# Designing a helical minibinder for a peptidoglycan-binding protein

The site on this gammaproteobacterial peptidoglycan-binding protein poses a problem of mixed chemistry. Its strands expose small side chains and an aromatic ring among polar and charged groups, so a binder must cover nonpolar surface while accommodating those groups. The structures and binding outcomes described here are all computed, not measured.

Target sequence: MVGRKTREALAQAKQAPLVSEATHADNAFFTDLRGRMPGATDAQVAHTLLAAKAEGINGPQQIQAVTVQDGVAFVAGTTPGFRARVDLEQAPTLQESTRQVDQHNQQREQGLQQQNLQQDPAQGRGGMAP

Starting binder, 84 residues: SRYERLLEALIRLLKEAAEEEGVSKKDERYLVDMGKFIFEEVKETGKINEEKVEMFEYSLNDINPKVGEVIFPAFIKALREVLQ

Folding the sequences together gives this model.
């Protein structure tokens, strides 16, 4: 009983690392963005990371430039058309931005699995679209 | 002030060029805000941040090269006039 509750608590903590923590899949991206955004809080950096990923910028190698001015971050990607304008004053908590990043990553992974395994099934079901 | 008139003229030119070339309102806002913020920084500090100017040039040309061809020279001229 006691050992099971402890193991469950540790597993729960391990399932939800923050993007600022080394065990998160996007920590390298977070760390790179933080270095480009002096003066930004971790919450603001995570918010920017999510916005960049939503625009198709998924890592440091895909960043052309980042600037921050007057509470706004601009991220330009190396791919034409990939860019984000981010209102840093509206950044949610680091925990909330991490949850949204994890949701984004999960949706991307599910899309890749569908592309590989089920490219044509269930087109008549409709509910597969976001 | 002369700063305000220079900035207003530049923003008007940018919006006109963007509209003529069919640039989206989202991309227009991106360019307008970036240009304004660089302008404000130059006014407040007396210095041009070359990395931000390079990003503005990149962004102009990424969004629309014809807009970039019109706007970037005017932007540089206006920045120099603000410093003078």
């Amino acid at each position: 009983m006691v050992g099971r509750k402890t193991r469950e608590a540790l597993a729960q903590a391990k399932q939800a690392p923050l993007v600022s923590e080394a065990t998160h899949a996007d920590n390298a991206f977070f760390t790179d963005l933080r270095g480009r955004m002096p003066g930004a809080t971790d919450a603001q950096v995570a918010h920017t990371l999510l916005a960049a990923k939503a625009e198709g910028i998924n890592g440091p190698q895909q960043i052309q430039a980042v600037t921050v001015q007057d509470g706004v971050a601009f991220v330009a990607g190396t791919t034409p058309g990939f860019r984000a304008r981010v209102d840093l004053e509206q950044a949610p908590t680091l925990q909330e931005s991490t949850r949204q990043v994890d949701q984004h990553n999960q949706q991307r992974e599910q899309g890749l699995q569908q592309q590989n395994l089920q490219q044509d099934p269930a087109q008549g079901r409709g509910g597969m679209a976001p | 002030s002369r700063y305000e008139r220079l900035l207003e003229a530049l923003i008007r030119l940018l919006k006109e060029a963007a509209e003529e070339e069919g640039v989206s309102k989202k991309d227009e806002r991106y360019l307008v805000d970036m240009g304004k913020f660089i302008f404000e920084e130059v006014k407040e500090t007396g210095k041009i941040n070359e990395e931000k100017v390079e990003m503005f040039e990149y962004s102009l040309n990424d969004i629309n090269p014809k807009v970039g061809e019109v706007i970037f020279p005017a932007f540089i001229k206006a920045l120099r006039e603000v410093l003078q």

The binder meets the site with helices 2 and 3. Each variant makes one substitution in the incumbent, the best design so far, and is compared with it.

1. M55H changes a methionine in binder helix 3 that lies against target A65, V66, T67, F74, V75 and A76. With histidine in place, the binder is predicted to bind much better. The ring keeps this packing, except against target V75, and adds a hydrogen bond to target T67. Histidine probably suits the patch because it can both cover a surface and pair with a polar group. This variant becomes the incumbent.

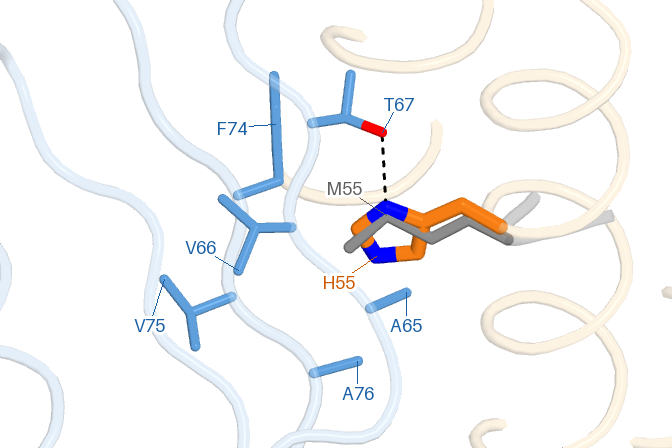
M55H beside target T67, F74 and A76, with the old side chain gray, the new one orange and target residues blue. Only one of the repeated predictions is pictured each time, with dashes for its possible hydrogen bonds; only those that persist from model to model count as bonds in the text.

2. D62E lengthens an aspartate in helix 3 that rests on target P80, hydrogen-bonds to the backbone of target G81 and forms a salt bridge with target R83. Following this substitution, the binder is expected to bind less tightly. Glutamate makes the same contacts, so they do not explain the loss. Its extra methylene may be harder to order where aspartate already reaches.

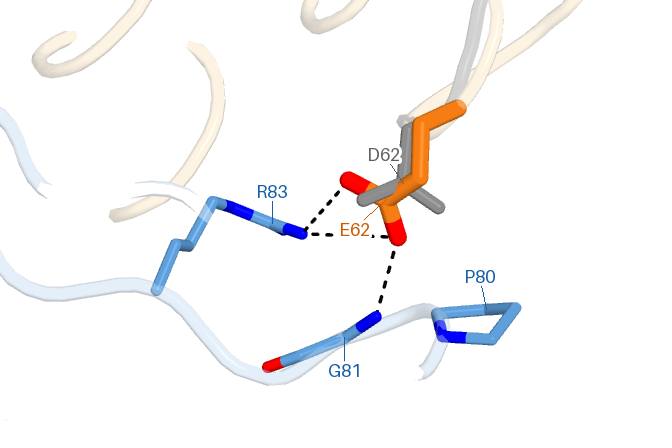
D62E with target P80, G81 and R83.

3. Y58I replaces a helix 3 tyrosine that packs against target Q64 and A76 and hydrogen-bonds to the backbone of target G77. The substitution makes predicted binding much weaker. Isoleucine retains only the contact with target Q64. Short, branched and without a hydroxyl, it apparently cannot span the site as tyrosine does.

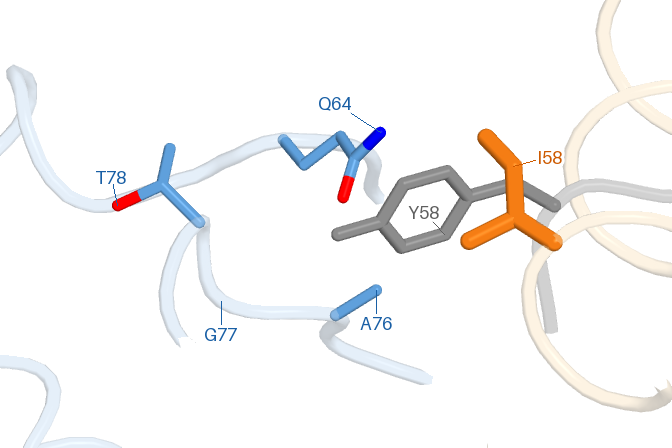
Y58I with target Q64, A76, G77 and T78.

4. E40H replaces a helix 2 glutamate that sits near the like charge of target D70. It seems to enhance computed affinity. Histidine only grazes target D70, so the gain probably comes from relieving repulsion rather than from any new attraction. The variant, carrying both H40 and H55, becomes the incumbent.

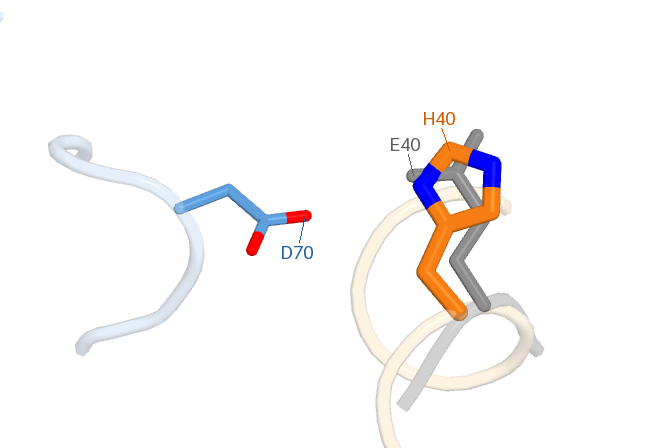
E40H with target D70.

5. D62Q puts a neutral amide in place of the aspartate that engages target P80, G81 and R83. Grafting it onto the incumbent greatly loosens the modelled grip. Glutamine merely brushes target P80 and R83, and both the salt bridge and the backbone hydrogen bond disappear. Since the similarly sized glutamate costs less, the position appears to need negative charge first and short length second.

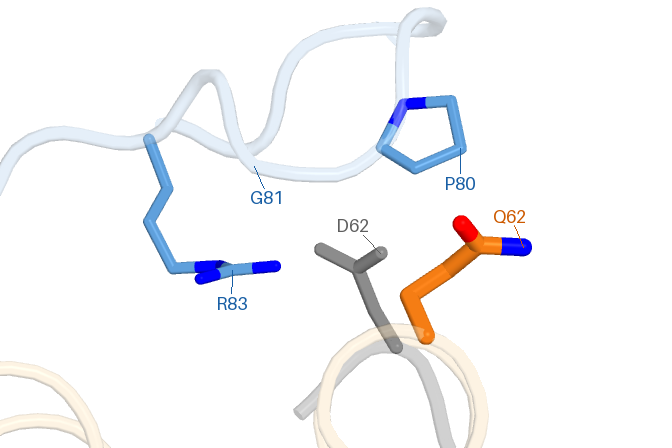
D62Q with target P80, G81 and R83.

6. Y58R offers a long, positive side chain in place of the tyrosine that spans target Q64, A76 and G77. Here the binder ends up with far worse predicted binding. No reliable bound arrangement emerges, so new contacts cannot be assigned. The isoleucine and arginine results together suggest that neither hydrophobicity nor reach alone can replace a rigid ring tipped with a hydroxyl.

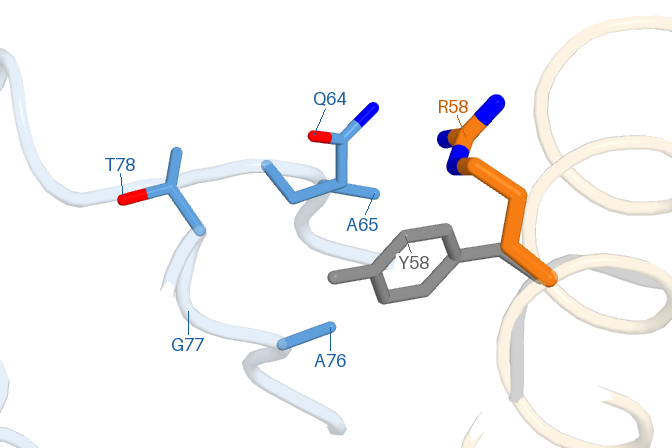
Y58R laid onto the earlier design's pose, near target Q64, A76 and G77.

7. E41N shortens and neutralizes a helix 2 glutamate that leans on target Q69. With asparagine in place, the binder is predicted to bind about the same. N41 still packs against target Q69 and now hydrogen-bonds to it. Binder H40 also settles against target D70, and binder H55 gains a hydrogen bond to the backbone of target T67. However, binder K52 loses its hydrogen bond to target Q69, and binder K26 loses its salt bridge with target E55. Gains and losses may cancel, and the incumbent keeps E41.

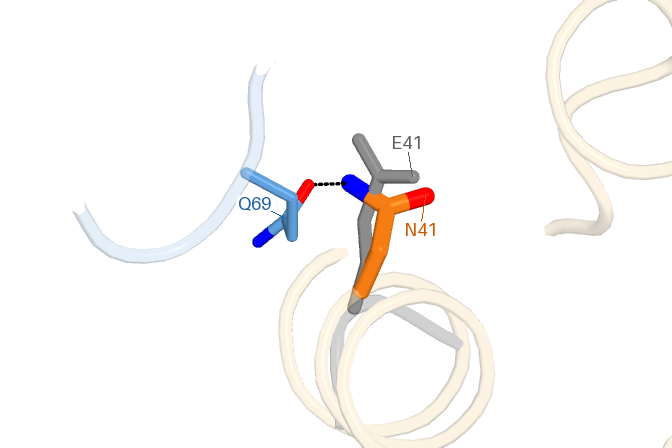
E41N with target Q69.

8. V70E places a charge in binder helix 4, where valine has no steady contact with the target. After the change, the binder is expected to bind about as tightly as the incumbent. Glutamate makes no lasting contact either, which probably explains the indifference. The substitution is not carried forward.

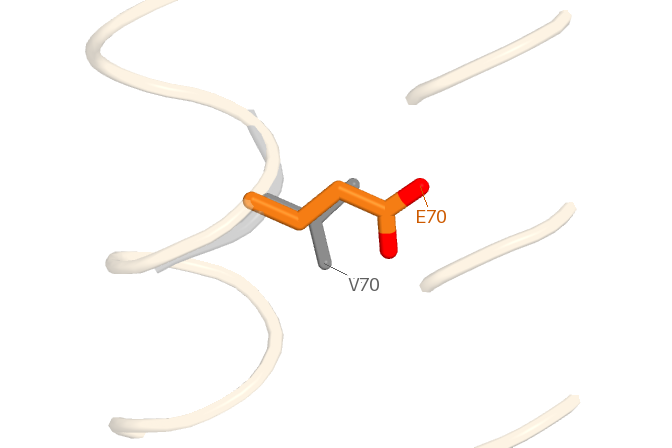
V70E, with no target residue close enough to be drawn.

9. K26V replaces the helix 2 lysine that forms a salt bridge with target E55. The substitution makes little difference to predicted binding. Valine has no steady contact with the target, so the bridge seems dispensable, perhaps because water competes well for such a pair at the edge of an interface. The incumbent keeps K26.

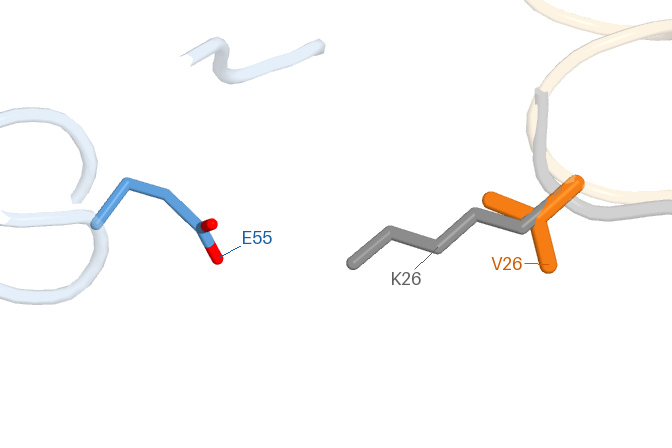
K26V with target E55.

10. D27Q changes the next residue, an aspartate that forms a salt bridge with target R83. It seems to diminish computed affinity sharply. Glutamine scarcely reaches the arginine and offers it no countercharge. As with D62Q, neutralizing a partner of target R83 is costly, which suggests that these bridges matter far more than the one to target E55.

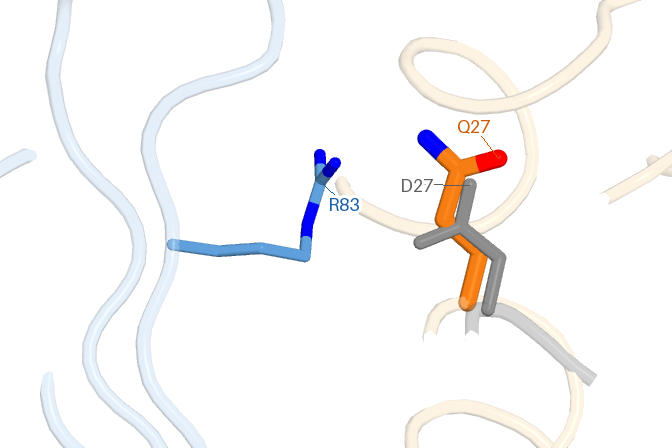
D27Q with target R83.

11. F37W enlarges a helix 2 phenylalanine that packs against target Q69, D70, V72 and F74. Adding it to the incumbent loosens the modelled grip considerably. Tryptophan touches the same residues, but binder K52 loses a hydrogen bond to the backbone of target V68, and binder H55 loses contact with target A76. The bulkier ring may shift helix 3 out of its close fit.

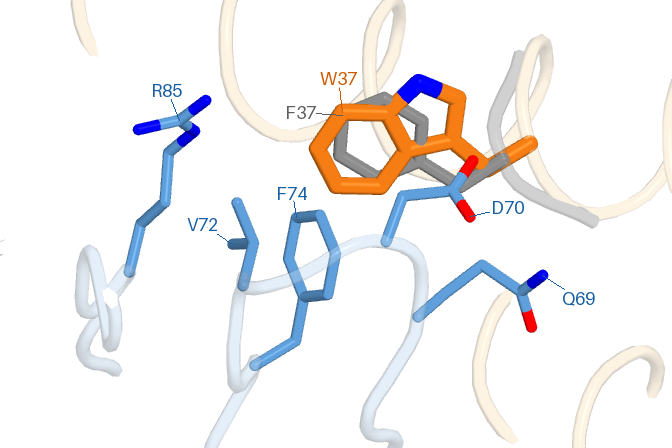
F37W with target Q69, D70, V72 and F74.

12. H55M restores the starting methionine in place of the histidine that covers the patch around target F74 and hydrogen-bonds to target T67. The binder ends up with much worse predicted binding. Methionine regains contact with target V75 but gives up the hydrogen bond. The preference for histidine thus holds with H40 present, and the polar interaction is its likeliest source.

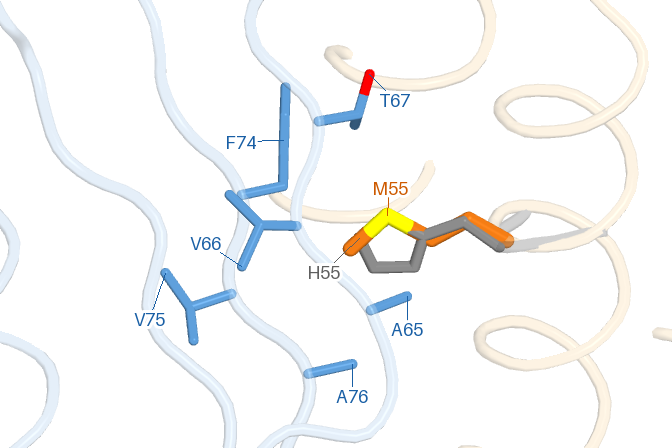
H55M with target T67, F74, V75 and A76.

13. F37Y adds a hydroxyl to the ring that lies against target Q69, D70, V72 and F74. With tyrosine in place, the binder is predicted to bind worse, though the loss is smaller than with tryptophan. The contacts are unchanged and offer no explanation. One reading of both variants is that phenylalanine already fills the space, so that additions to it are penalized.

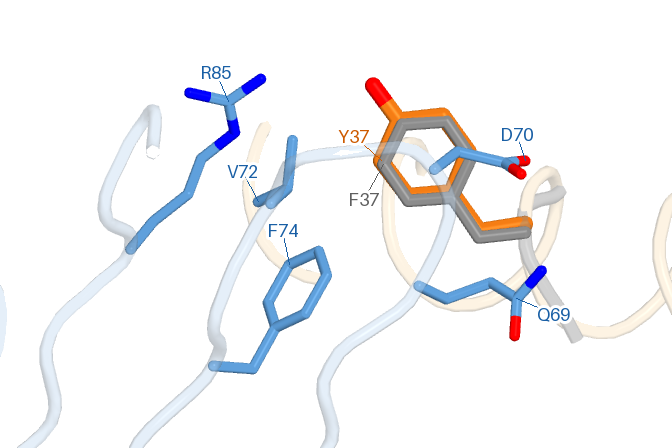
F37Y with target Q69, D70, V72 and F74.

14. E41M puts a nonpolar side chain where glutamate leans on target Q69. Following this substitution, the binder is expected to bind much less tightly. The complex has no dependable pose from which to read contacts. Because neutral asparagine is tolerated, loss of charge alone is an unlikely cause, and the position may instead need a polar group beside the target's amide.

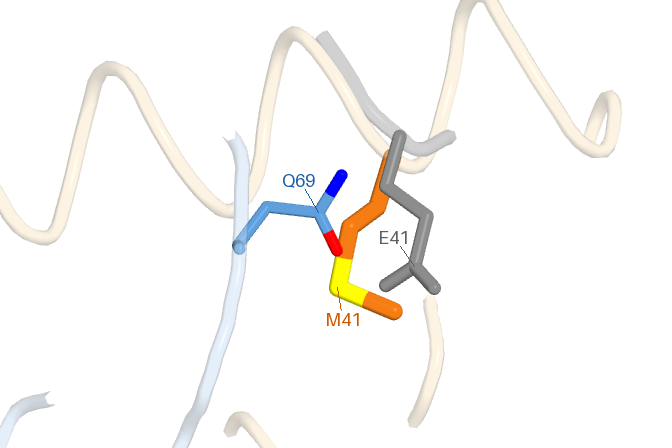
E41M laid onto the earlier design's pose, near target Q69.

15. Y30K replaces a helix 2 tyrosine that packs against target F74, R83 and R85. The substitution makes predicted binding far weaker. The bound arrangement becomes uncertain, so any explanation is tentative. Lysine removes a flat surface suited to aromatic and guanidinium groups, and it would also bring positive charge close to the target's arginines.

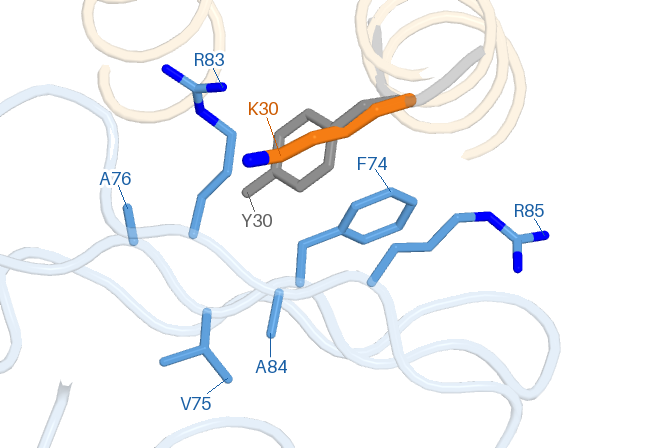
Y30K laid onto the earlier design's pose, near target F74, R83 and R85.

16. Y3E changes a tyrosine in binder helix 1 that has no steady contact with the target. It seems to leave computed affinity essentially intact. Glutamate also stays clear of the target. Binder H55 gains a hydrogen bond to the backbone of target T67 while binder K52 loses one to that of target V68, perhaps reflecting minor variation in the pose. The incumbent keeps Y3.

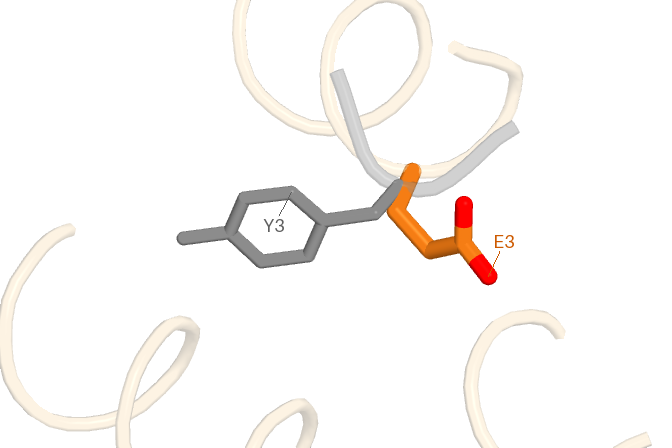
Y3E, with no target residue close enough to be drawn.

The best design overall carries M55H and E40H. It is predicted to bind far better than the starting binder, and its interface is modelled with confidence.

Final sequence: SRYERLLEALIRLLKEAAEEEGVSKKDERYLVDMGKFIFHEVKETGKINEEKVEHFEYSLNDINPKVGEVIFPAFIKALREVLQ

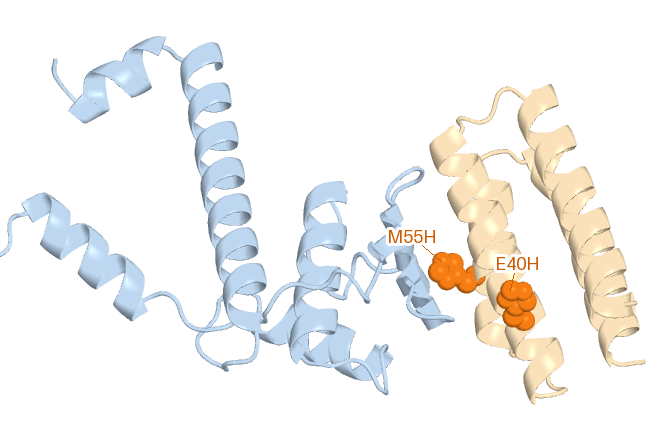
The whole final complex, with the target pale blue, the binder pale orange and the changed side chains, H40 and H55, as orange spheres.

The predictions favor a binder that covers the target's strands with closely fitted rings. On binder helix 3, they favor histidine at 55, which packs while hydrogen-bonding to target T67, and tyrosine at 58, which reaches the backbone of target G77. On helix 2, they favor tyrosine at 30, against target F74, R83 and R85, and phenylalanine rather than a larger ring at 37. Target R83 appears to want aspartates at binder positions 27 and 62, and target Q69 a polar neighbor at 41. Binder positions 3, 26 and 70 tolerate the substitutions tried. The predictions argue against an acid at binder position 40 beside target D70, against neutralizing the partners of target R83 or lengthening the one at 62, and against trading the interface rings for flexible or branched side chains.